The target is subunit F of a bacterial V-type ATP synthase: MFNIAIIGDKDTIWPFKAFGFAVYPLKDINDANEMLKGMLNKNYSIIFVTEDVFKQCEQQIQEIQSLPLPAIVILPNNQGSQGIGQGRLQQILRRAVGSEIGQGT

The starting binder is a nanobody, numbered sequentially along its chain: QVQLVESGGGSVQAGGSLRLSCAASGNTFSINSMGWFRQGPGKEREGVASIWLSLGSTYYTDSVKGRFTISQDNAKNTIYLQMNSLKPEDTAMYFCAGGPVFIVGNYGPSLYDYWGRGTQVTVSS

Computed backbone of the complex, before any changes:
């Protein structure tokens, strides 16, 4: 099983607990950098972040981009006029899990 | 009906420069990121550079940092790859890709929905 985590607002990310992801809900976006820092100390292969978390943590994410793991995958905002929607988000996350398994890990 | 069309490929001597373009057309509202992949002879397709279209954030693979620059023109739904200080190792078919997510790190092409046909870049010594 891949070590996959997702961080963001609870309403967006909580349903993906059923996929076996480690789910890190945020109450306050100002806590995002501290929470992500703790997550980077774990052995995750992929960390999905919501767009708001990425904006808050961009400097921290840039500092780790040369490492082989984890891959940071930014999810588009699922709110507003151009939001992605929960169904498509599930498709993206399912493809990410299948791709990691298909890569022979 | 999304189309991605690359242009700007060609042949150049080592140390030279080329600028690739990729124009996106059709129903592009589901494209939140775009990027460049390349595939050399006998090699697997690898990510080169990507851009998060709403924020302008970029990612580069280590082998091209400092030499390649990805950029966008939102008004034209177009991204560019400025390739400087080209090396023979950069010889490859370059593909434009688009999809719903932005990836920072070494993660493969499976999260991209749309692909161009590619443009050849050949760097001679």
């Amino acid at each position: 099983m891949f070590n996959i985590a997702i961080i963001g607002d609870k309403d967006t990310i909580w349903p993906f607990k059923a996929f076996g992801f480690a789910v890190y809900p945020l109450k306050d976006i100002n806590d995002a950098n501290e929470m992500l820092k703790g997550m980077l100390n774990k052995n995750y292969s992929i960390i999905f972040v919501t767009e708001d978390v990425f904006k808050q943590c961009e400097q921290q994410i840039q500092e780790i981009q040369s490492l082989p793991l984890p891959a940071i995958v930014i999810l588009p905002n699922n709110q507003g006029s151009q939001g992605i929607g929960q169904g498509r988000l599930q498709q993206i996350l399912r493809r990410a899990v299948g791709s990691e398994i298909g890569q022979g890990t | 009906q999304v189309q991605l069309v690359e242009s700007g490929g060609g042949s150049v001597q080592a140390g030279g420069s080329l600028r690739l373009s990729c124009a996106a057309s059709g129903n592009t509202f589901s494209i939140n990121s775009m990027g460049w992949f390349r595939q050399g002879p006998g090699k697997e397709r690898e990510g080169v550079a990507s851009i998060w279209l709403s924020l302008g954030s970029t990612y580069y693979t280590d082998s091209v940092k400092g030499r390649f620059t990805i950029s966008q023109d939102n008004a034209k739904n177009t991204i560019y790859l400025q390739m400087n200080s080209l090396k023979p190792e950069d010889t490859a078919m370059y593909f434009c890709a688009g999809g719903p997510v932005f990836i920072v790190g070494n993660y493969g092409p499976s999260l991209y929905d749309y692909w161009g046909r590619g443009t050849q870049v050949t760097v001679s010594s």

All structures and outcomes here are computed predictions, not experimental measurements.

Q: With the starting nanobody as the baseline, is there any predicted binding penalty from changing Trp52 to Asn and Asp113 to Gln?

A: Yes, a penalty. Trp52, in CDR2, hydrogen-bonds to target Glu51 and rests against Ile74 and Pro76, whereas the small Asn only grazes Ile74. In CDR3, neutral Gln113 touches target Ile92 but gives up Asp's salt bridges to Arg88 and Arg95. Either loss could be responsible.

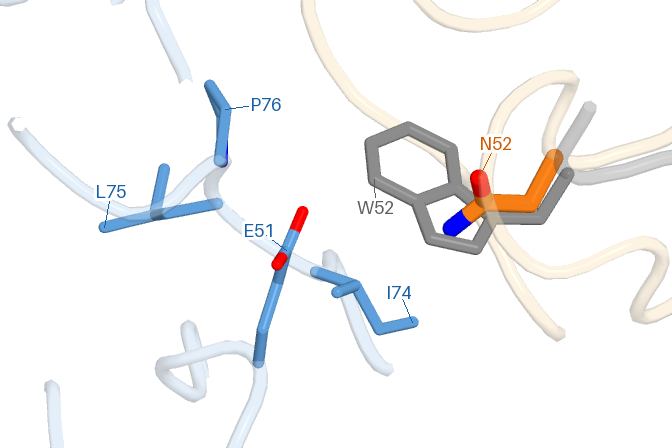
Trp52 to Asn near target Glu51, Ile74 and Pro76, with the old side chain gray, the new one orange and target residues blue. Each close-up shows one of several predicted models, with close polar atoms joined by dashes; the text follows the consensus of the predictions, so the two can differ.

Q: Does changing Phe29 to Gln, Ser54 to Asn and Phe102 to Leu leave predicted binding intact?

A: Yes, essentially untouched, and the baseline stays. Phe29, in CDR1, hardly met the target, and Asn54 preserves the hydrogen bond to target Glu51. Leu102 loses contact with target Phe54 but keeps its packing and backbone hydrogen bond with Ile74, suggesting that a ring is optional here.

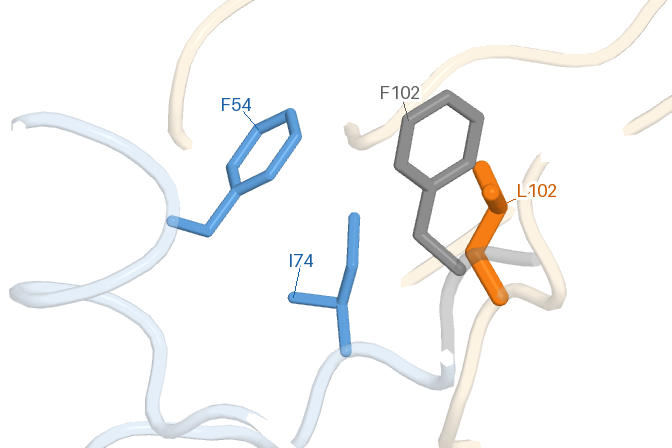
Phe102 to Leu beside target Phe54 and Ile74.

Q: True or false: Leu55 to Ser, Phe102 to Tyr and Tyr107 to Ser weaken predicted binding.

A: True, it becomes weaker. Ser55 loses Leu's packing against target Phe54 and Lys55. Tyr107 touched target Ile46, Ala71 and Glu100 and hydrogen-bonded to Ala96 and Ser99; Ser manages only a bond to the Ile72 backbone. Tyr102 keeps Phe's contacts, so the two shortened side chains are the likelier cause.

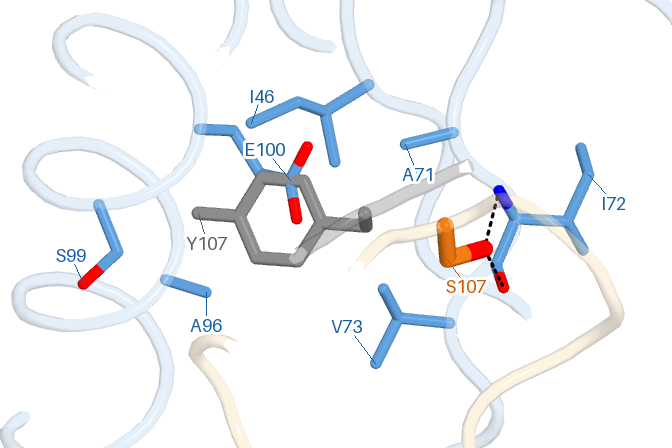
Tyr107 to Ser among target Ile46, Ala71, Ile72, Ala96, Ser99 and Glu100.

Q: Any predicted penalty from Val104 to Pro and Tyr107 to Gln?

A: Yes, binding is expected to suffer. The backbone of Val104, in CDR3, hydrogen-bonds to Ile72 in a target strand. Proline has no amide hydrogen to donate, and that bond disappears. Gln107 also retains none of Tyr's contacts.

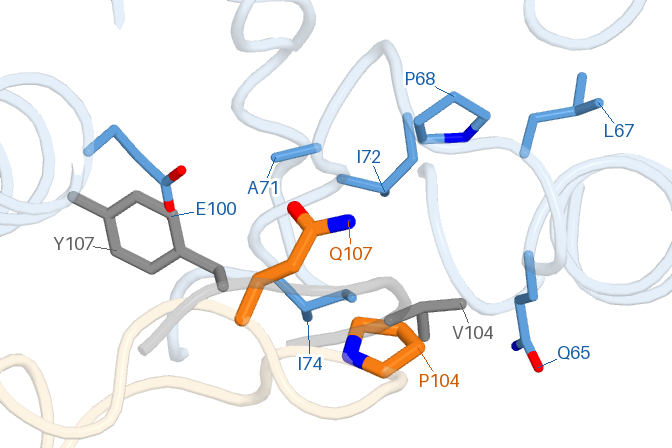
Val104 to Pro and Tyr107 to Gln near target Gln65, Ala71, Ile72, Ile74 and Glu100.

Q: Does modelled binding survive Trp52 to Met, Ser57 to His and Val101 to Trp?

A: No, it is severely impaired, and no reliable pose emerges. Val101 sat against target Val73, Leu75 and Ile92, where Trp may be too bulky. The changes in CDR2 also put bonds to target Glu51 and Glu58 at risk, so the cause is uncertain.

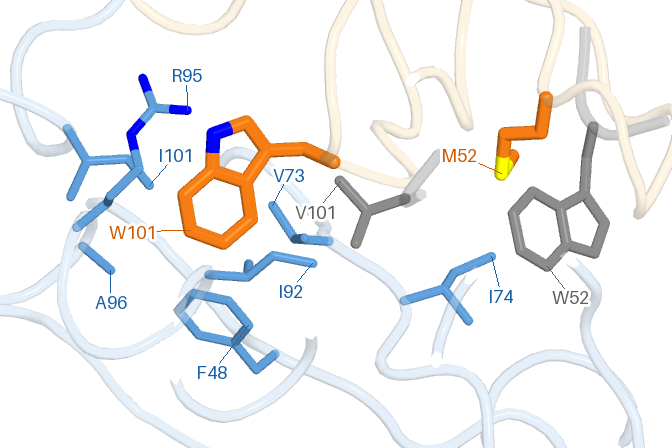
Val101 to Trp and Trp52 to Met, with target Val73, Ile74, Ile92 and Arg95.

Q: True or false: Val101 to Tyr and Tyr107 to Arg make the nanobody a weaker predicted binder.

A: True, far weaker, again without a trustworthy pose. A second large ring at 101 strengthens the suspicion of crowding, although replacing the well-connected Tyr107 could also contribute.

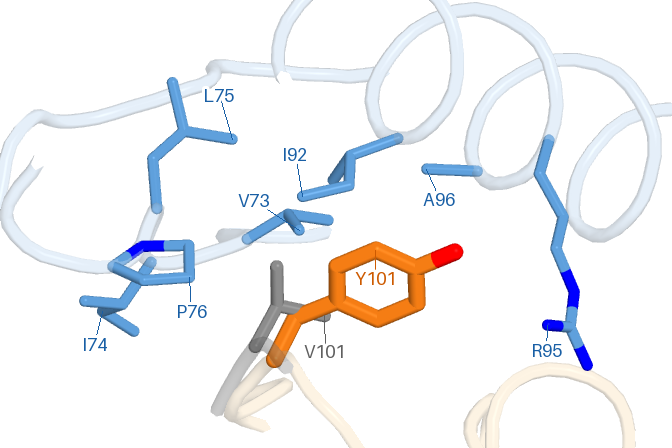
Val101 to Tyr near target Val73, Leu75, Ile92 and Ala96.

Q: Is a binding penalty expected from Ser57 to Gly and Tyr112 to Ser?

A: Yes. Gly57 has no side chain to touch target Phe54 or hydrogen-bond to Glu58, as Ser did. Position 112 only brushes target Arg95 either way, so the visible loss is at 57, though Tyr112 might help support CDR3.

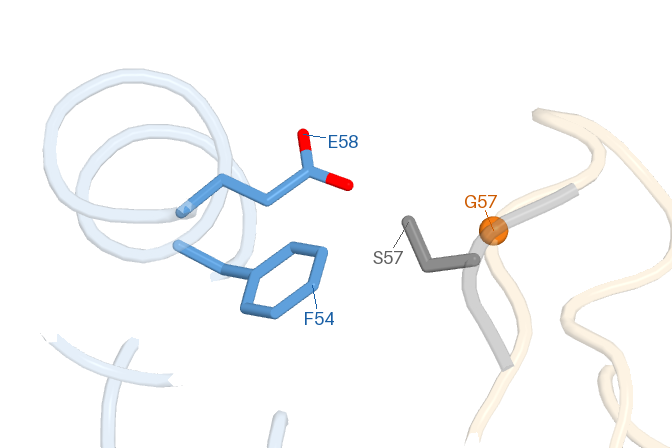
Ser57 to Gly beside target Phe54 and Glu58.

Q: Do Trp52 to Tyr and Asn106 to Arg leave predicted binding intact?

A: Yes, and they greatly improve it, making this variant the baseline. The pose shifts. Tyr52 keeps the hydrogen bond to target Glu51 and the packing on Ile74. Asn106 had no stable contact, but the long, positive Arg bonds to the backbone of target Pro68, lies against Ala71 and forms a salt bridge with Glu100. That new anchor plausibly helps, though neither change is tested alone.

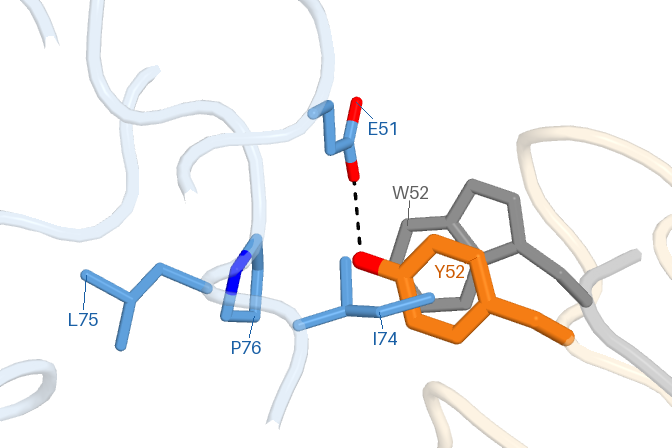
Trp52 to Tyr near target Glu51, Ile74 and Pro76.

Q: True or false: Asn32 to Tyr, Phe102 to Tyr and Gly108 to Ile weaken modelled binding.

A: False, it becomes stronger, and all three changes enter the baseline. Tyr32, in CDR1, keeps contact with target Pro76 and reaches Ile84, probably burying more nonpolar surface. Tyr102 holds target Ile74 just as Phe did, while Ile108 only skims target Ser99 and Glu100.

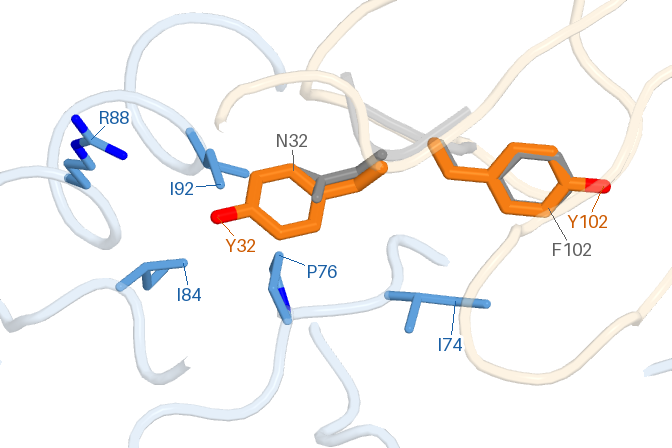
Phe102 to Tyr and Asn32 to Tyr near target Ile74, Pro76 and Ile84.

Q: Any computed binding penalty from Ser54 to Arg, Val104 to Pro and Ile108 to Gly?

A: Yes, a penalty, even though Arg54 gains a salt bridge to target Glu51. Pro104 still fits among the target's hydrophobic residues but again forfeits the backbone bond to Ile72, a plausible cost. Gly108 gives up only faint contacts.

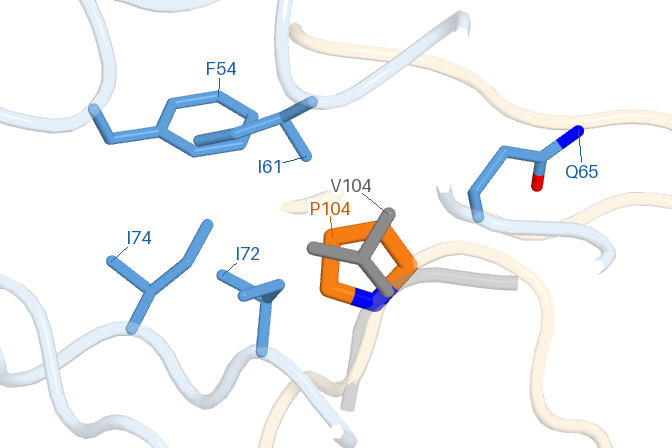
Val104 to Pro among target Phe54, Ile61, Ile72 and Ile74.

Q: Does predicted binding stay intact with Tyr32 to Asn, Tyr52 to Trp and Arg106 to Asn?

A: No, these reversions greatly impair it, and the pose moves. Asn32 loses target Ile84, and neither Trp52 nor binder Ser54 now hydrogen-bonds to target Glu51. Asn106 reaches target Pro68 and Ala71 but cannot form the salt bridge to Glu100. The loss may be spread across all three loops.

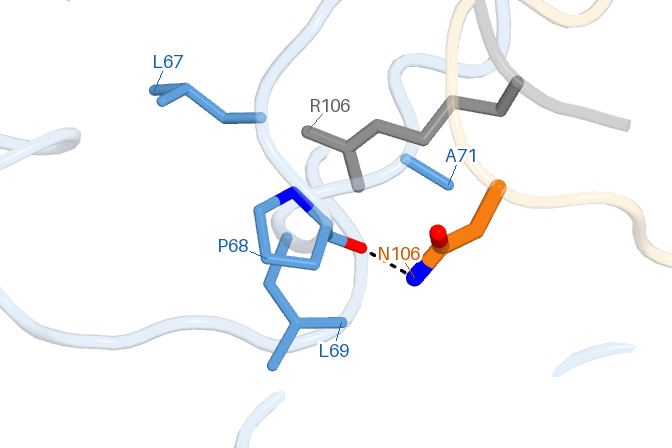
Arg106 to Asn near target Pro68 and Ala71, with the old binder laid onto the new pose.

Q: True or false: Val101 to Tyr and Arg106 to Gly lower predicted affinity.

A: True, sharply. In a shifted pose, position 101 leaves the target's helical residues Ile92, Arg95 and Ala96 for Val73, Leu75, Pro76 and Leu89, consistent with a ring too large for Val's place. Gly106 loses Arg's bonds to target Pro68 and Glu100.

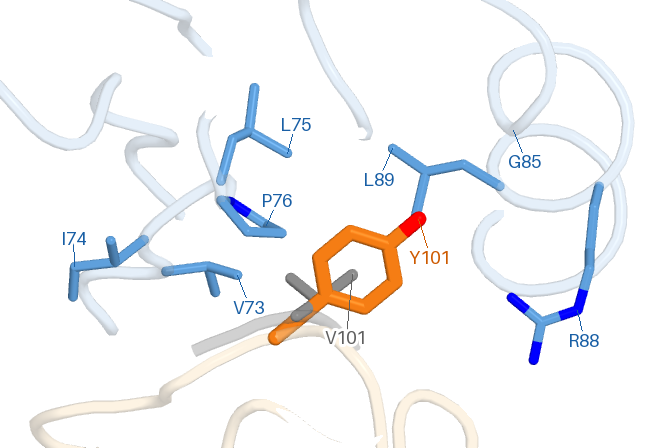
Val101 to Tyr near target Val73, Leu75, Pro76 and Leu89, with the old binder laid onto the new pose.

Q: Any predicted penalty from Leu55 to Tyr and Val104 to Ile?

A: Yes, binding is modelled as weaker. Locally both look reasonable: Tyr55 adds a hydrogen bond to target Glu58, and Ile104 keeps the backbone bond to Ile72. But the pose shifts, binder Ser54 releases target Glu51, and binder Val101 leaves target Arg95 and Ala96. The extra bulk may displace the nanobody.

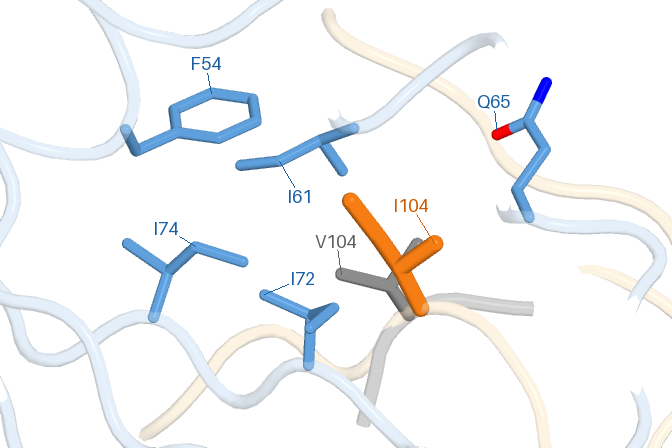
Val104 to Ile among target Phe54, Ile61, Gln65, Ile72 and Ile74.

Q: Is binding expected to withstand Tyr102 to Phe, Val104 to Pro and Arg106 to Asp?

A: No, it is heavily impaired. Phe102 keeps its hold on target Ile74, but Pro104 again lacks the backbone bond to Ile72. Asp106 makes no lasting contact; it is short and negative, probably a poor match for target Glu100.

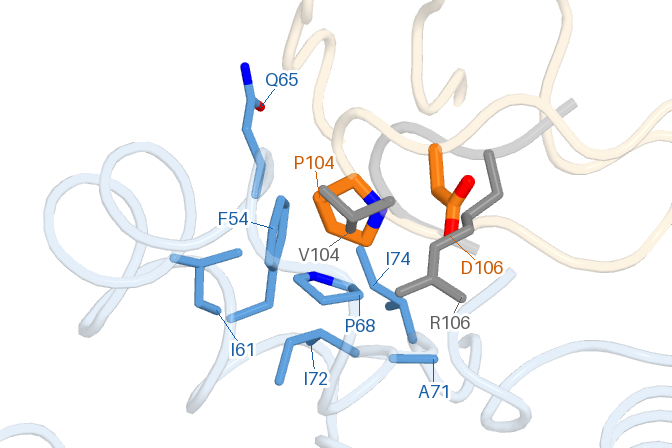
Val104 to Pro and Arg106 to Asp near target Phe54, Pro68, Ala71, Ile72 and Ile74.

Q: True or false: Ile103 to Val and Tyr107 to Phe weaken predicted binding.

A: False, it strengthens, and this variant becomes the baseline. Position 103 trades target Val73 and Glu100 for Ile101, which binder Ile108 now also touches. Tyr107 had already lost its early contacts, and Phe makes no stable ones. The contacts do not clearly explain the gain: Arg106's salt bridge and Ser57's hydrogen bond both vanish, so neither seems essential.

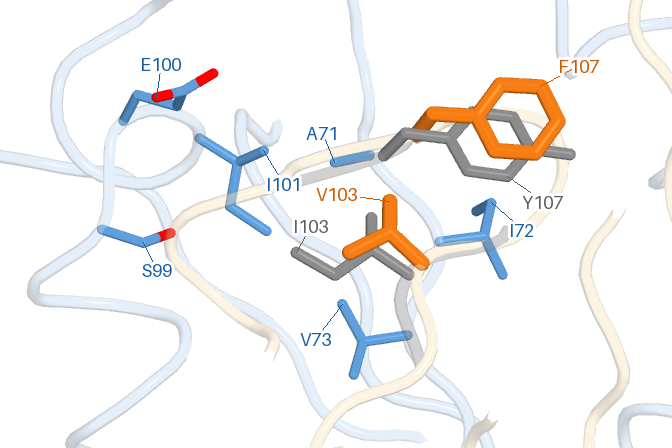
Ile103 to Val and Tyr107 to Phe near target Val73, Glu100 and Ile101.

Q: Any modelled binding penalty from Tyr52 to Phe and Leu55 to Ser?

A: Yes, a large one. Phe52 still rests against the target but lacks the hydroxyl to bond with Glu51. Ser55 only grazes target Phe54, where Leu covered Glu51, Phe54 and Lys55. Both losses plausibly loosen CDR2.

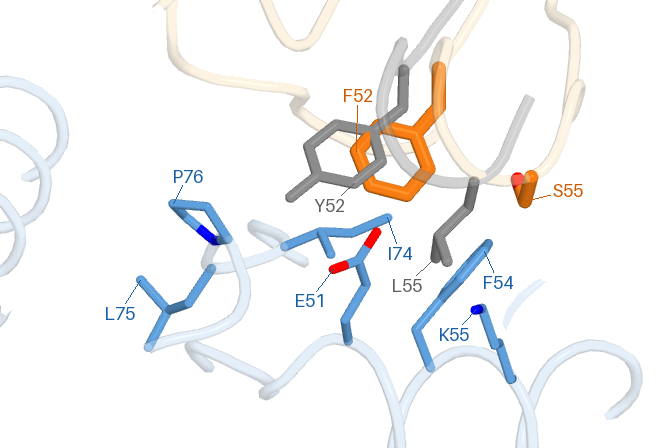
Tyr52 to Phe and Leu55 to Ser near target Glu51, Phe54, Lys55 and Ile74.

The best design is therefore the baseline carrying Tyr32, Tyr52, Tyr102, Val103, Arg106, Phe107 and Ile108, with a confidently modelled interface and far better predicted binding than the start: QVQLVESGGGSVQAGGSLRLSCAASGNTFSIYSMGWFRQGPGKEREGVASIYLSLGSTYYTDSVKGRFTISQDNAKNTIYLQMNSLKPEDTAMYFCAGGPVYVVGRFIPSLYDYWGRGTQVTVSS

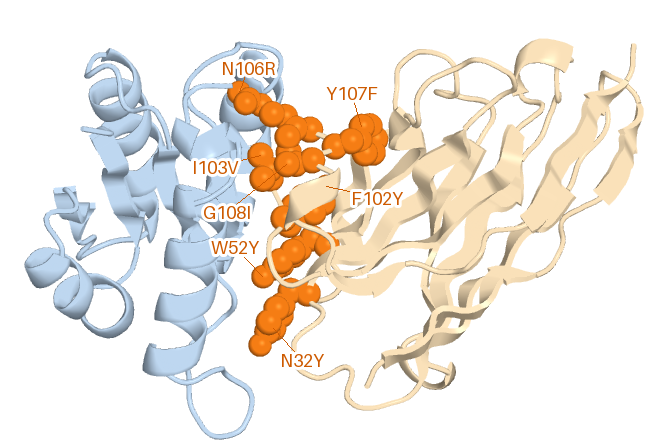
The final complex, with the target pale blue, the binder pale orange and side chains that differ from the start as orange spheres.

Q: What does this target want from a binder?

A: The predictions favor a CDR3 that pairs its backbone with the target's strand, through position 102 to Ile74 and 104 to Ile72. Position 102 accepts several largely nonpolar side chains, while compact Val suits 101 and 104. Arg is favored at 106, reaching the backbone of the target's Leu67 and Pro68, and Asp113 supplies a negative partner for target Arg95.

In CDR2, the predictions favor Tyr52 and Ser54 hydrogen-bonding to target Glu51, with Leu55 and Ser57 against target Phe54. In CDR1, they favor Tyr32 covering target Pro76, Ile84 and Ile92.

They argue against large rings at binder position 101, proline at 104, short or acidic residues at 106, Ser at 55 and loss of the hydrogen-bond donor at 52. Because every variant combines changes, these preferences are inferences, firmest where a pattern recurs.